# Nanobody variants against a Myxococcota acyl carrier protein

Target, acyl carrier protein from Myxococcota: MSIADQVMQIIAEHLEKDVEELNPDALFVQDMGADSLDLSELVIAFEQTFNIRVPPEHAAQIRSPRSAIEYIEARASGAPGKTA

Starting nanobody (the binder), numbered sequentially like the target: DVQLVESGGGLVQPGGSLRLSCAASGRTVSTYDMGWFRQAPGKAREFVVAIFPSGGTFDAVSLEGRFTISRDNAKNTVYLQINSLRPEDTAVYYCASPRDPRIGLGSDGGDAAYWGQGTLVTVSS

Predicted complex (target, then binder):
């Protein structure tokens, strides 16, 4: 299951949407009706699922499913998990 | 070993521009968050701007977009372009990065593992 597929499933579950009906370019707040609590819960779910750390200030960069996928793919898929 | 070395600081006139460099060794700048912080004399260190591995950027709103981060992957170097310089921009400017690509670099700097020694920018009043 790709990172993109997992991100879409997490978004669908938390916002109580059908994953088949999600538009990757839809804005969480303006188009999907998410509030600040919804966004915070999404970020926590992403951190837990992908083992990443998302500072609160980065939340502004996670505005749509596409932007969430881009943020996560750049950090999770490029890191092999080896300790230095 | 990871090292970050800033350069390009100096004395400038108000309204001027300056470009700082952060040369990295021991890691590839495109795979980690890279950021700039600054510390004025007698003040707390503050966040300026960061660049994501994807190329997206995130800056401090209070700086009104006068600070632009970029990078040159071939030279493994990150830049800070400072425009419309003001006396209050006088500070030591630091380049910083987290230990792990999975860690986002936030504005408080607590996630930064590597810091340069800094480069001084002085804006004459």
């Amino acid at each position: 299951m790709s990172i993109a597929d997992q991100v879409m499933q997490i978004i669908a579950e938390h916002l109580e949407k059908d994953v088949e009906e999600l538009n990757p370019d839809a804005l969480f707040v303006q188009d999907m009706g998410a509030d600040s609590l919804d966004l915070s819960e999404l970020v926590i779910a992403f951190e837990q699922t992908f083992n990443i750390r998302v500072p609160p200030e980065h939340a502004a960069q996670i505005r749509s499913p596409r932007s969430a996928i881009e943020y996560i793919e750049a950090r999770a898929s490029g890191a092999p998990g080896k300790t230095a | 070993d990871v090292q970050l070395v800033e350069s390009g600081g100096g004395l400038v006139q108000p309204g001027g521009s300056l470009r700082l460099s952060c040369a990295a060794s021991g890691r590839t700048v495109s795979t980690y968050d890279m950021g700039w912080f600054r510390q004025a004399p007698g003040k707390a260190r503050e966040f300026v701007v960061a660049i994501f591995p994807s190329g997206g950027t995130f800056d401090a709103v209070s700086l009104e977009g006068r600070f632009t981060i970029s990078r040159d992957n071939a030279k493994n170097t990150v830049y800070l372009q400072i425009n419309s310089l003001r006396p209050e921009d006088t500070a030591v400017y630091y380049c910083a990065s987290p230990r792990d690509p999975r860690i986002g670099l936030g504005s408080d700097g607590g996630d930064a593992a590597y810091w340069g020694q800094g480069t001084l920018v002085t804006v004459s009043s």

All structures and binding outcomes here are computed predictions, and none has been measured experimentally.

## F52L/D108S

Introducing F52L/D108S into the starting design sharply lowers its predicted affinity. Binder F52, in CDR2, rests against target H58, Q61 and Y71, while D108, in CDR3, has no consistent target contact. Leucine keeps position 52 hydrophobic but removes its ring, and serine removes a charge. The variant cannot be placed reliably on the target, and neither mutation can be singled out. The starting sequence remains the working design.

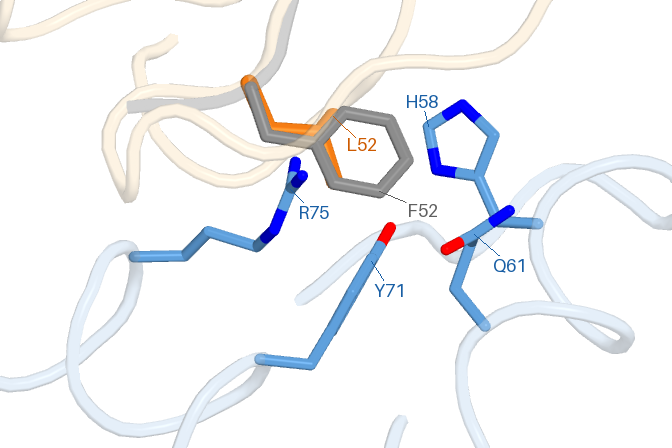
F52L overlaid on the earlier pose near target H58, Q61 and Y71, with the old side chain gray, the new one orange and target residues blue. These views use one predicted model apiece and draw its polar contacts as dashes; the text counts only contacts that most of the models share.

## D33S/F58K

By the model's reckoning, the D33S/F58K variant is a much weaker binder than the working design. Binder D33, in CDR1, forms a salt bridge with target R75, and binder F58, in CDR2, lies against target E57 and H58. Serine cannot supply the charge, and lysine, although complementary to E57, lacks a flat aromatic face. Either loss could explain why no dependable pose emerges.

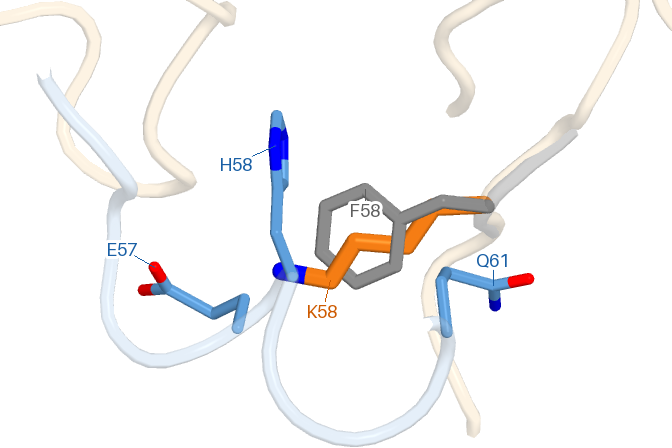
F58K overlaid on the earlier pose, with target E57, H58 and Q61.

## D33T/P101F

Judged against the working design, D33T/P101F confers greatly diminished predicted binding. Threonine again leaves target R75 without its acidic partner. Binder P101, in CDR3, sits against target A79, and phenylalanine adds bulk there while releasing proline's backbone constraint. The variant's placement is uncertain, so its new contacts are unknown.

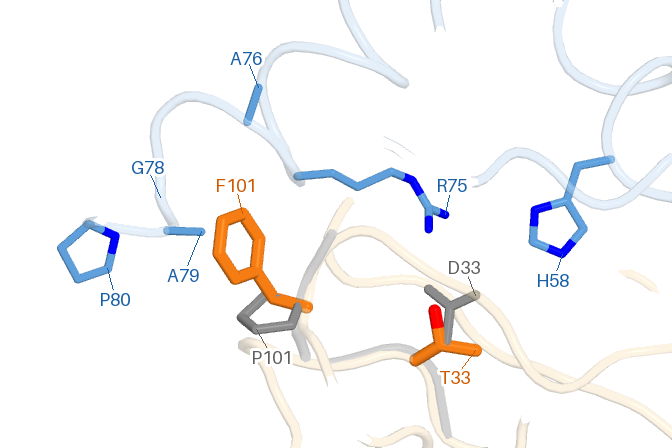
D33T/P101F superposed on the earlier pose, with target H58, R75, A79 and P80.

## F58Q/D111S

For F58Q/D111S, the computed call is that binding is far down. Binder D111, in CDR3, both touches target R53 and pairs with its charge. Serine gives up that salt bridge, while glutamine replaces the ring beside target E57 and H58 with a polar amide. Both changes plausibly contribute, and no well-defined complex results.

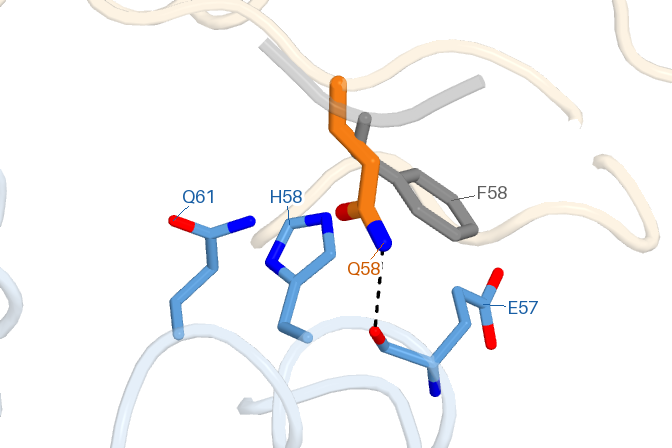
F58Q with target E57, H58 and Q61.

## F52Y/F58R

Introducing F52Y/F58R into the binder lowers its predicted affinity. Tyrosine keeps the ring that meets target H58, Q61 and Y71 but adds a hydroxyl, which may be awkward to accommodate. Arginine could in principle pair with target E57, yet the pose is too uncertain to support that. The drop is milder than for the preceding variants.

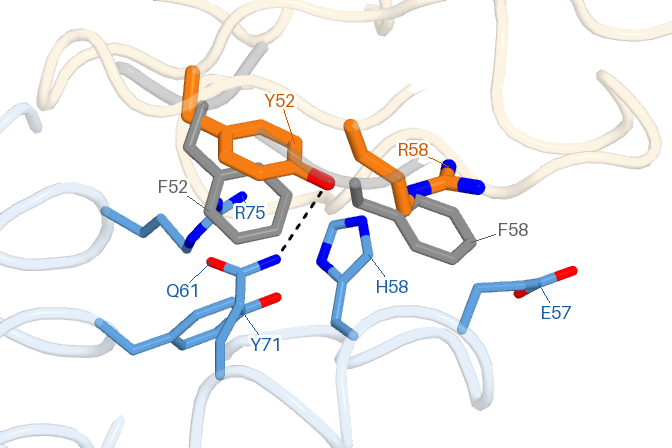
F52Y/F58R with target E57, H58, Q61 and Y71.

## R102Q/S107L

The model rates R102Q/S107L a far weaker binder than the working design. In CDR3, binder R102 lies along target I52 and A79, hydrogen bonds to the A79 backbone, and pairs backbone to backbone with target R53. Binder S107 touches and hydrogen bonds to target E57. Glutamine shortens and neutralizes the first side chain, and leucine removes the hydroxyl of the second. The variant finds no reliable pose, perhaps because both polar contacts suffer.

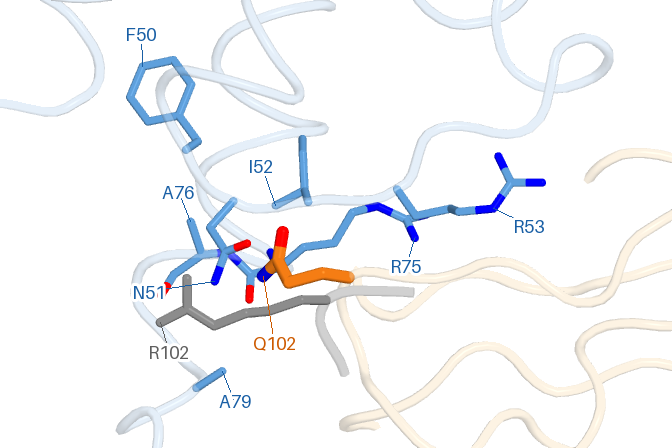
R102Q overlaid on the earlier pose, with target I52, R53 and A79.

## D33L/G104S

Relative to the working design, D33L/G104S confers much poorer modelled binding. Leucine puts a hydrocarbon where the salt bridge to target R75 was. Binder G104, in CDR3, makes a main-chain hydrogen bond with the backbone of target R53. Serine could make the same bond, but its side chain may crowd this close approach. With the pose unresolved, that remains conjecture.

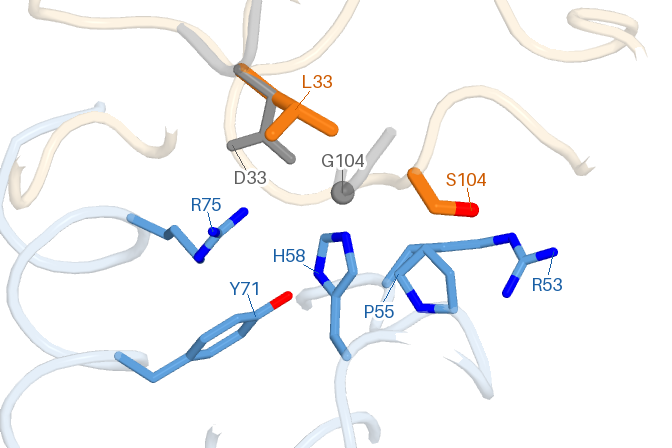
D33L/G104S superposed on the earlier pose, with target R53, P55 and R75.

## P101V/I103N

The prediction for P101V/I103N is that binding is steeply down. These CDR3 residues present nonpolar surface, binder P101 to target A79 and binder I103 to target R53. Valine may loosen the loop, and asparagine is probably a poorer match for the aliphatic stretch of an arginine. The model cannot settle on a bound arrangement.

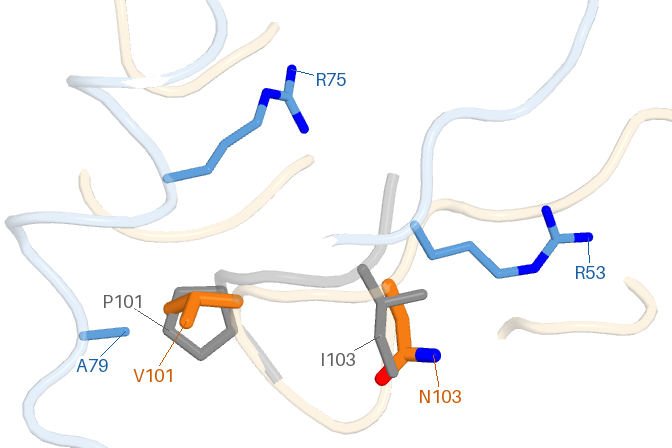
P101V/I103N overlaid on the earlier pose, with target R53, R75 and A79.

## F52L/S54G

Introducing F52L/S54G into the binder raises its predicted affinity. Binder L52 meets target H58, Q61 and Y71 just as phenylalanine did, so these contacts do not require a ring. Position 54, also in CDR2, only grazes target A74, whether serine or glycine. The backbone of binder T57 gains a hydrogen bond to target Q61, while R102 loses its bond to the target A79 backbone.

Glycine may let CDR2 settle differently. Because F52L fared badly alongside D108S, its effect cannot be judged apart from its partner. This variant becomes the working design.

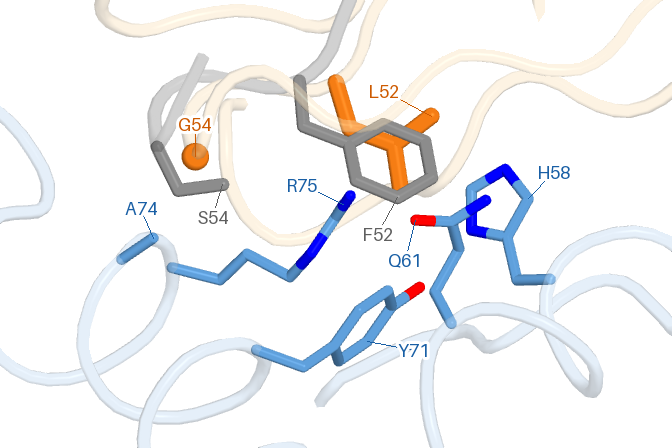
F52L/S54G with target H58, Q61, Y71 and A74.

## L52Y/I103E

By the model's reckoning, L52Y/I103E binds far more weakly than the new working design. Tyrosine brings a larger, more polar group to the patch formed by target H58, Q61 and Y71. Binder I103 now only skims target R53 and R75, and glutamate might seem suited to those arginines, but no trustworthy pose appears. Both variants with tyrosine at 52 have fared poorly, though each carries a second mutation.

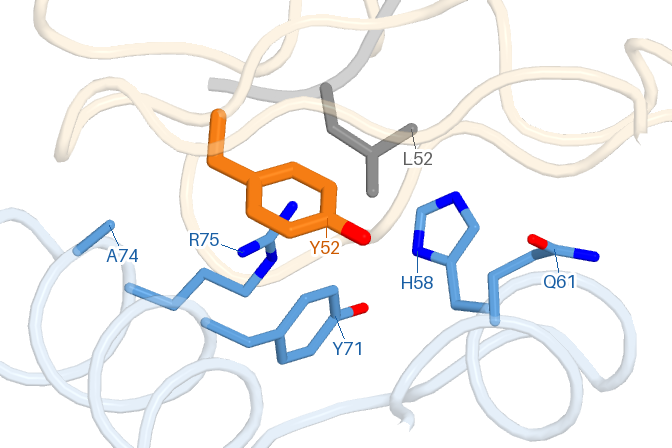
L52Y with target H58, Q61 and Y71.

## L52P/L105F

Compared with the working design, L52P/L105F confers a large loss of predicted binding. Proline removes leucine's reach toward target H58, Q61 and Y71 and may distort the start of CDR2. Binder L105, in CDR3, hydrogen bonds to target H58 through its backbone, which phenylalanine could in principle preserve. The variant's position on the target is undetermined.

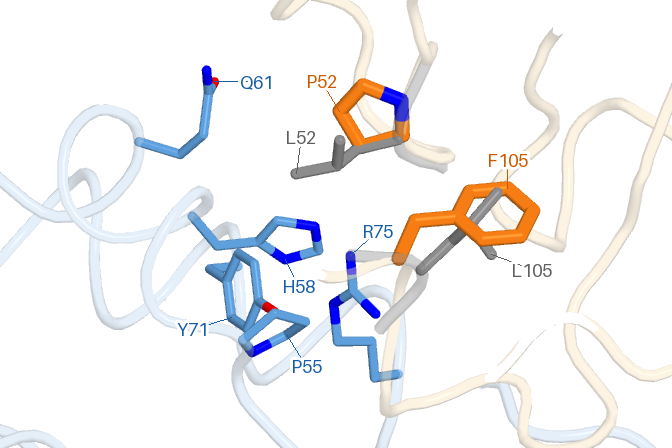
L52P/L105F superposed on the earlier pose, with target P55, H58, Q61 and Y71.

## P53I/G110D

For P53I/G110D, the computed call is that binding is up. Binder P53, in CDR2, only brushes target A74 and R75, whereas isoleucine nestles against both. A branched hydrophobic side chain suits the alanine methyl and the arginine's aliphatic stem. Position 110, in CDR3, makes no lasting target contact before or after.

Binder L52 loses its contact with target Y71, and the bond from binder T57 to target Q61 disappears. The new packing is the likeliest source of the gain, although an indirect effect of G110D cannot be excluded. Both mutations enter the working design.

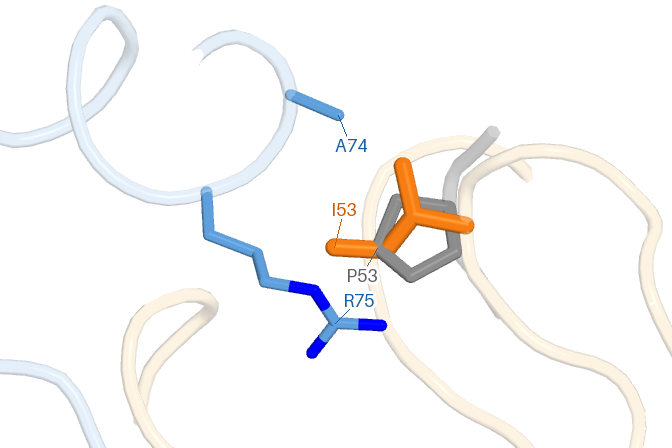
P53I with target A74 and R75.

## G56K/D111N

Introducing G56K/D111N into the binder greatly lowers its predicted affinity. Binder G56, in CDR2, lies at the edge of target Q61, and lysine adds bulk and restricts the backbone there. Asparagine retains the shape of D111 but lacks the charge for its salt bridge with target R53. No convincing pose is found, and either change could be responsible.

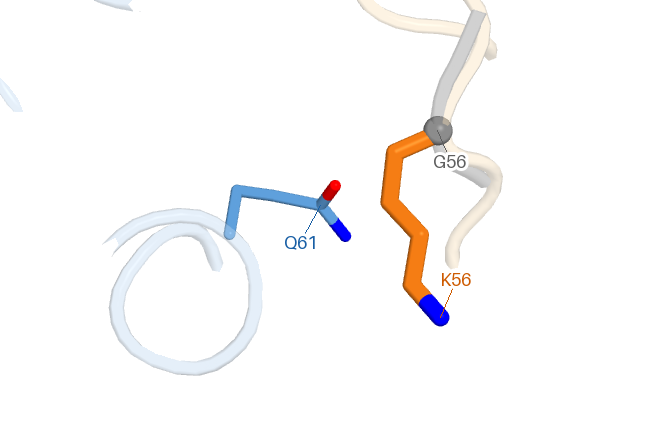
G56K overlaid on the earlier pose, with target Q61.

## D33N/I103R

In the model's estimate, D33N/I103R is a much weaker binder than the working design. Asparagine neutralizes the partner of target R75. Binder I103, which in the working design again rests on target R53, becomes an arginine that may repel it. The complex is poorly defined, consistent with a poorer charge match to both target arginines.

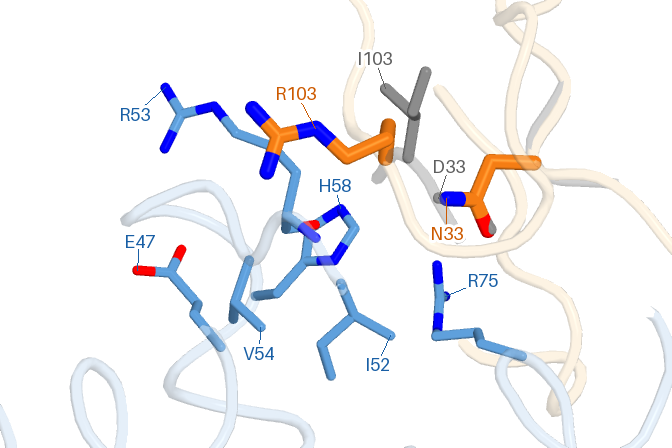
D33N/I103R superposed on the earlier pose, with target R53, H58 and R75.

## D100S/D111N

Judged against the working design, D100S/D111N confers severely diminished predicted binding. Binder D100, in CDR3, has no regular contact with the target, whereas D111 pairs with target R53. The variant cannot be positioned reliably. Every replacement of D111 has accompanied a large drop, which points to the salt bridge, although D100 might also help shape the loop.

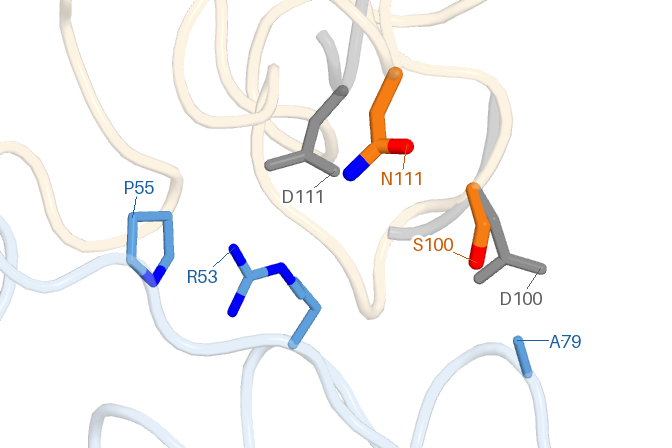
D100S/D111N overlaid on the earlier pose, with target R53, P55 and A79.

## R99A/D108S

The prediction for R99A/D108S is that binding is essentially flat. Neither CDR3 position engages the target consistently, before or after mutation, so these charges appear dispensable as a pair. D108S is thus tolerated here and F52L succeeds with S54G, leaving the poor showing of F52L/D108S unexplained by the contacts. The working design is unchanged.

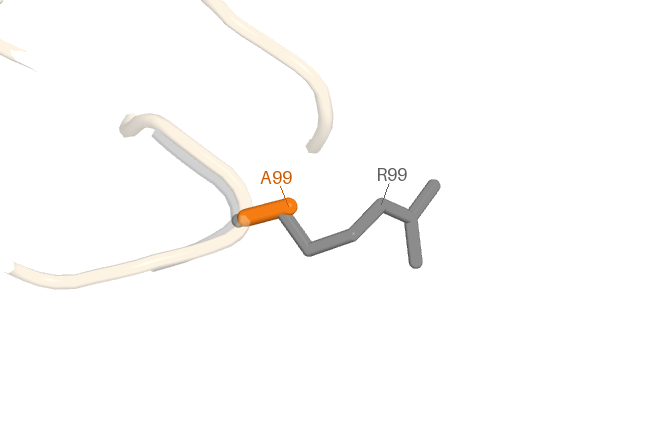
R99A, with no target residue near enough to be drawn.

## L105Y/S107Y

Introducing L105Y/S107Y into the binder sharply lowers its predicted affinity. Binder S107 fits against target E57, hydrogen bonding to it through both backbone and side chain, and the L105 backbone bonds to target H58. Tyrosine has a hydroxyl but holds it much farther out than serine does. The two rings may crowd this part of CDR3, and the binding geometry becomes uncertain.

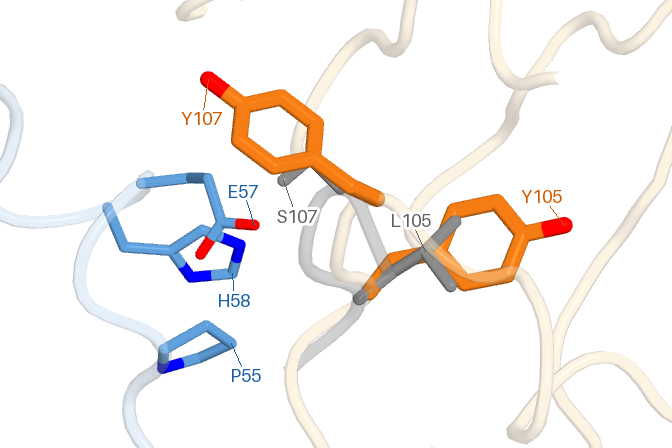
L105Y/S107Y with target P55, E57 and H58.

## T57S/L105F

By the model's reckoning, T57S/L105F is a weaker binder than the working design. Binder S57, in CDR2, grazes target Q61 as threonine did, and F105 keeps the backbone hydrogen bond to target H58, so the contacts do not explain the decline. The pose survives here, which suggests that proline contributed to the larger loss with L52P/L105F. Neither mutation is retained.

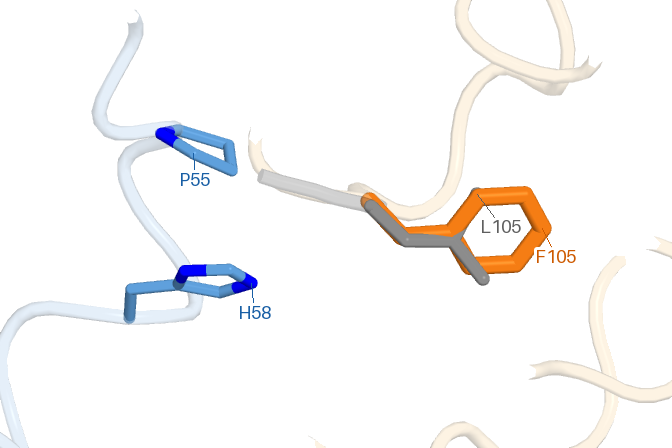
L105F with target P55 and H58.

## The F52L/P53I/S54G/G110D design

The best design overall carries F52L/P53I/S54G/G110D. It is predicted to bind far better than the starting nanobody, with moderate confidence in the modelled interface.

Final sequence: DVQLVESGGGLVQPGGSLRLSCAASGRTVSTYDMGWFRQAPGKAREFVVAILIGGGTFDAVSLEGRFTISRDNAKNTVYLQINSLRPEDTAVYYCASPRDPRIGLGSDGDDAAYWGQGTLVTVSS

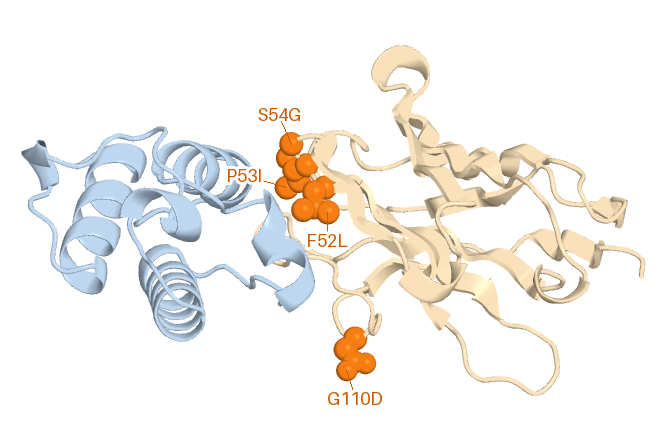
The final complex, with the target pale blue, the binder pale orange and side chains that differ from the start as orange spheres.

## What the predictions favor for this target

Because mutations come in pairs, preferences at single positions are inferences. The predictions favor acidic residues at binder positions 33 and 111, forming salt bridges with target R75 and R53. Every variant that neutralizes either fares far worse, even with asparagine.

In CDR2, they favor hydrophobic side chains: leucine at 52 against target H58 and Q61, isoleucine at 53 against target A74 and R75, and phenylalanine at 58 against target E57 and H58. Glycine at 54 accompanies a predicted gain. Tyrosine or proline at 52, lysine at 56, and polar or basic residues at 58 appear only in poorer variants.

In CDR3, they favor preserving the backbone hydrogen bonds from binder R102 and G104 to target R53, from L105 to target H58, and from S107 to target E57. The R102 side chain lies against target I52 and, in the final design, bonds to the target F50 backbone. Position 103 appears to suit nonpolar isoleucine against target R53, and 107 a small hydrogen bond donor for target E57. The predictions argue against replacing P101, putting rings at 105, or enlarging 104 or 107, whereas positions 99, 108 and 110 lack steady target contacts and can tolerate change.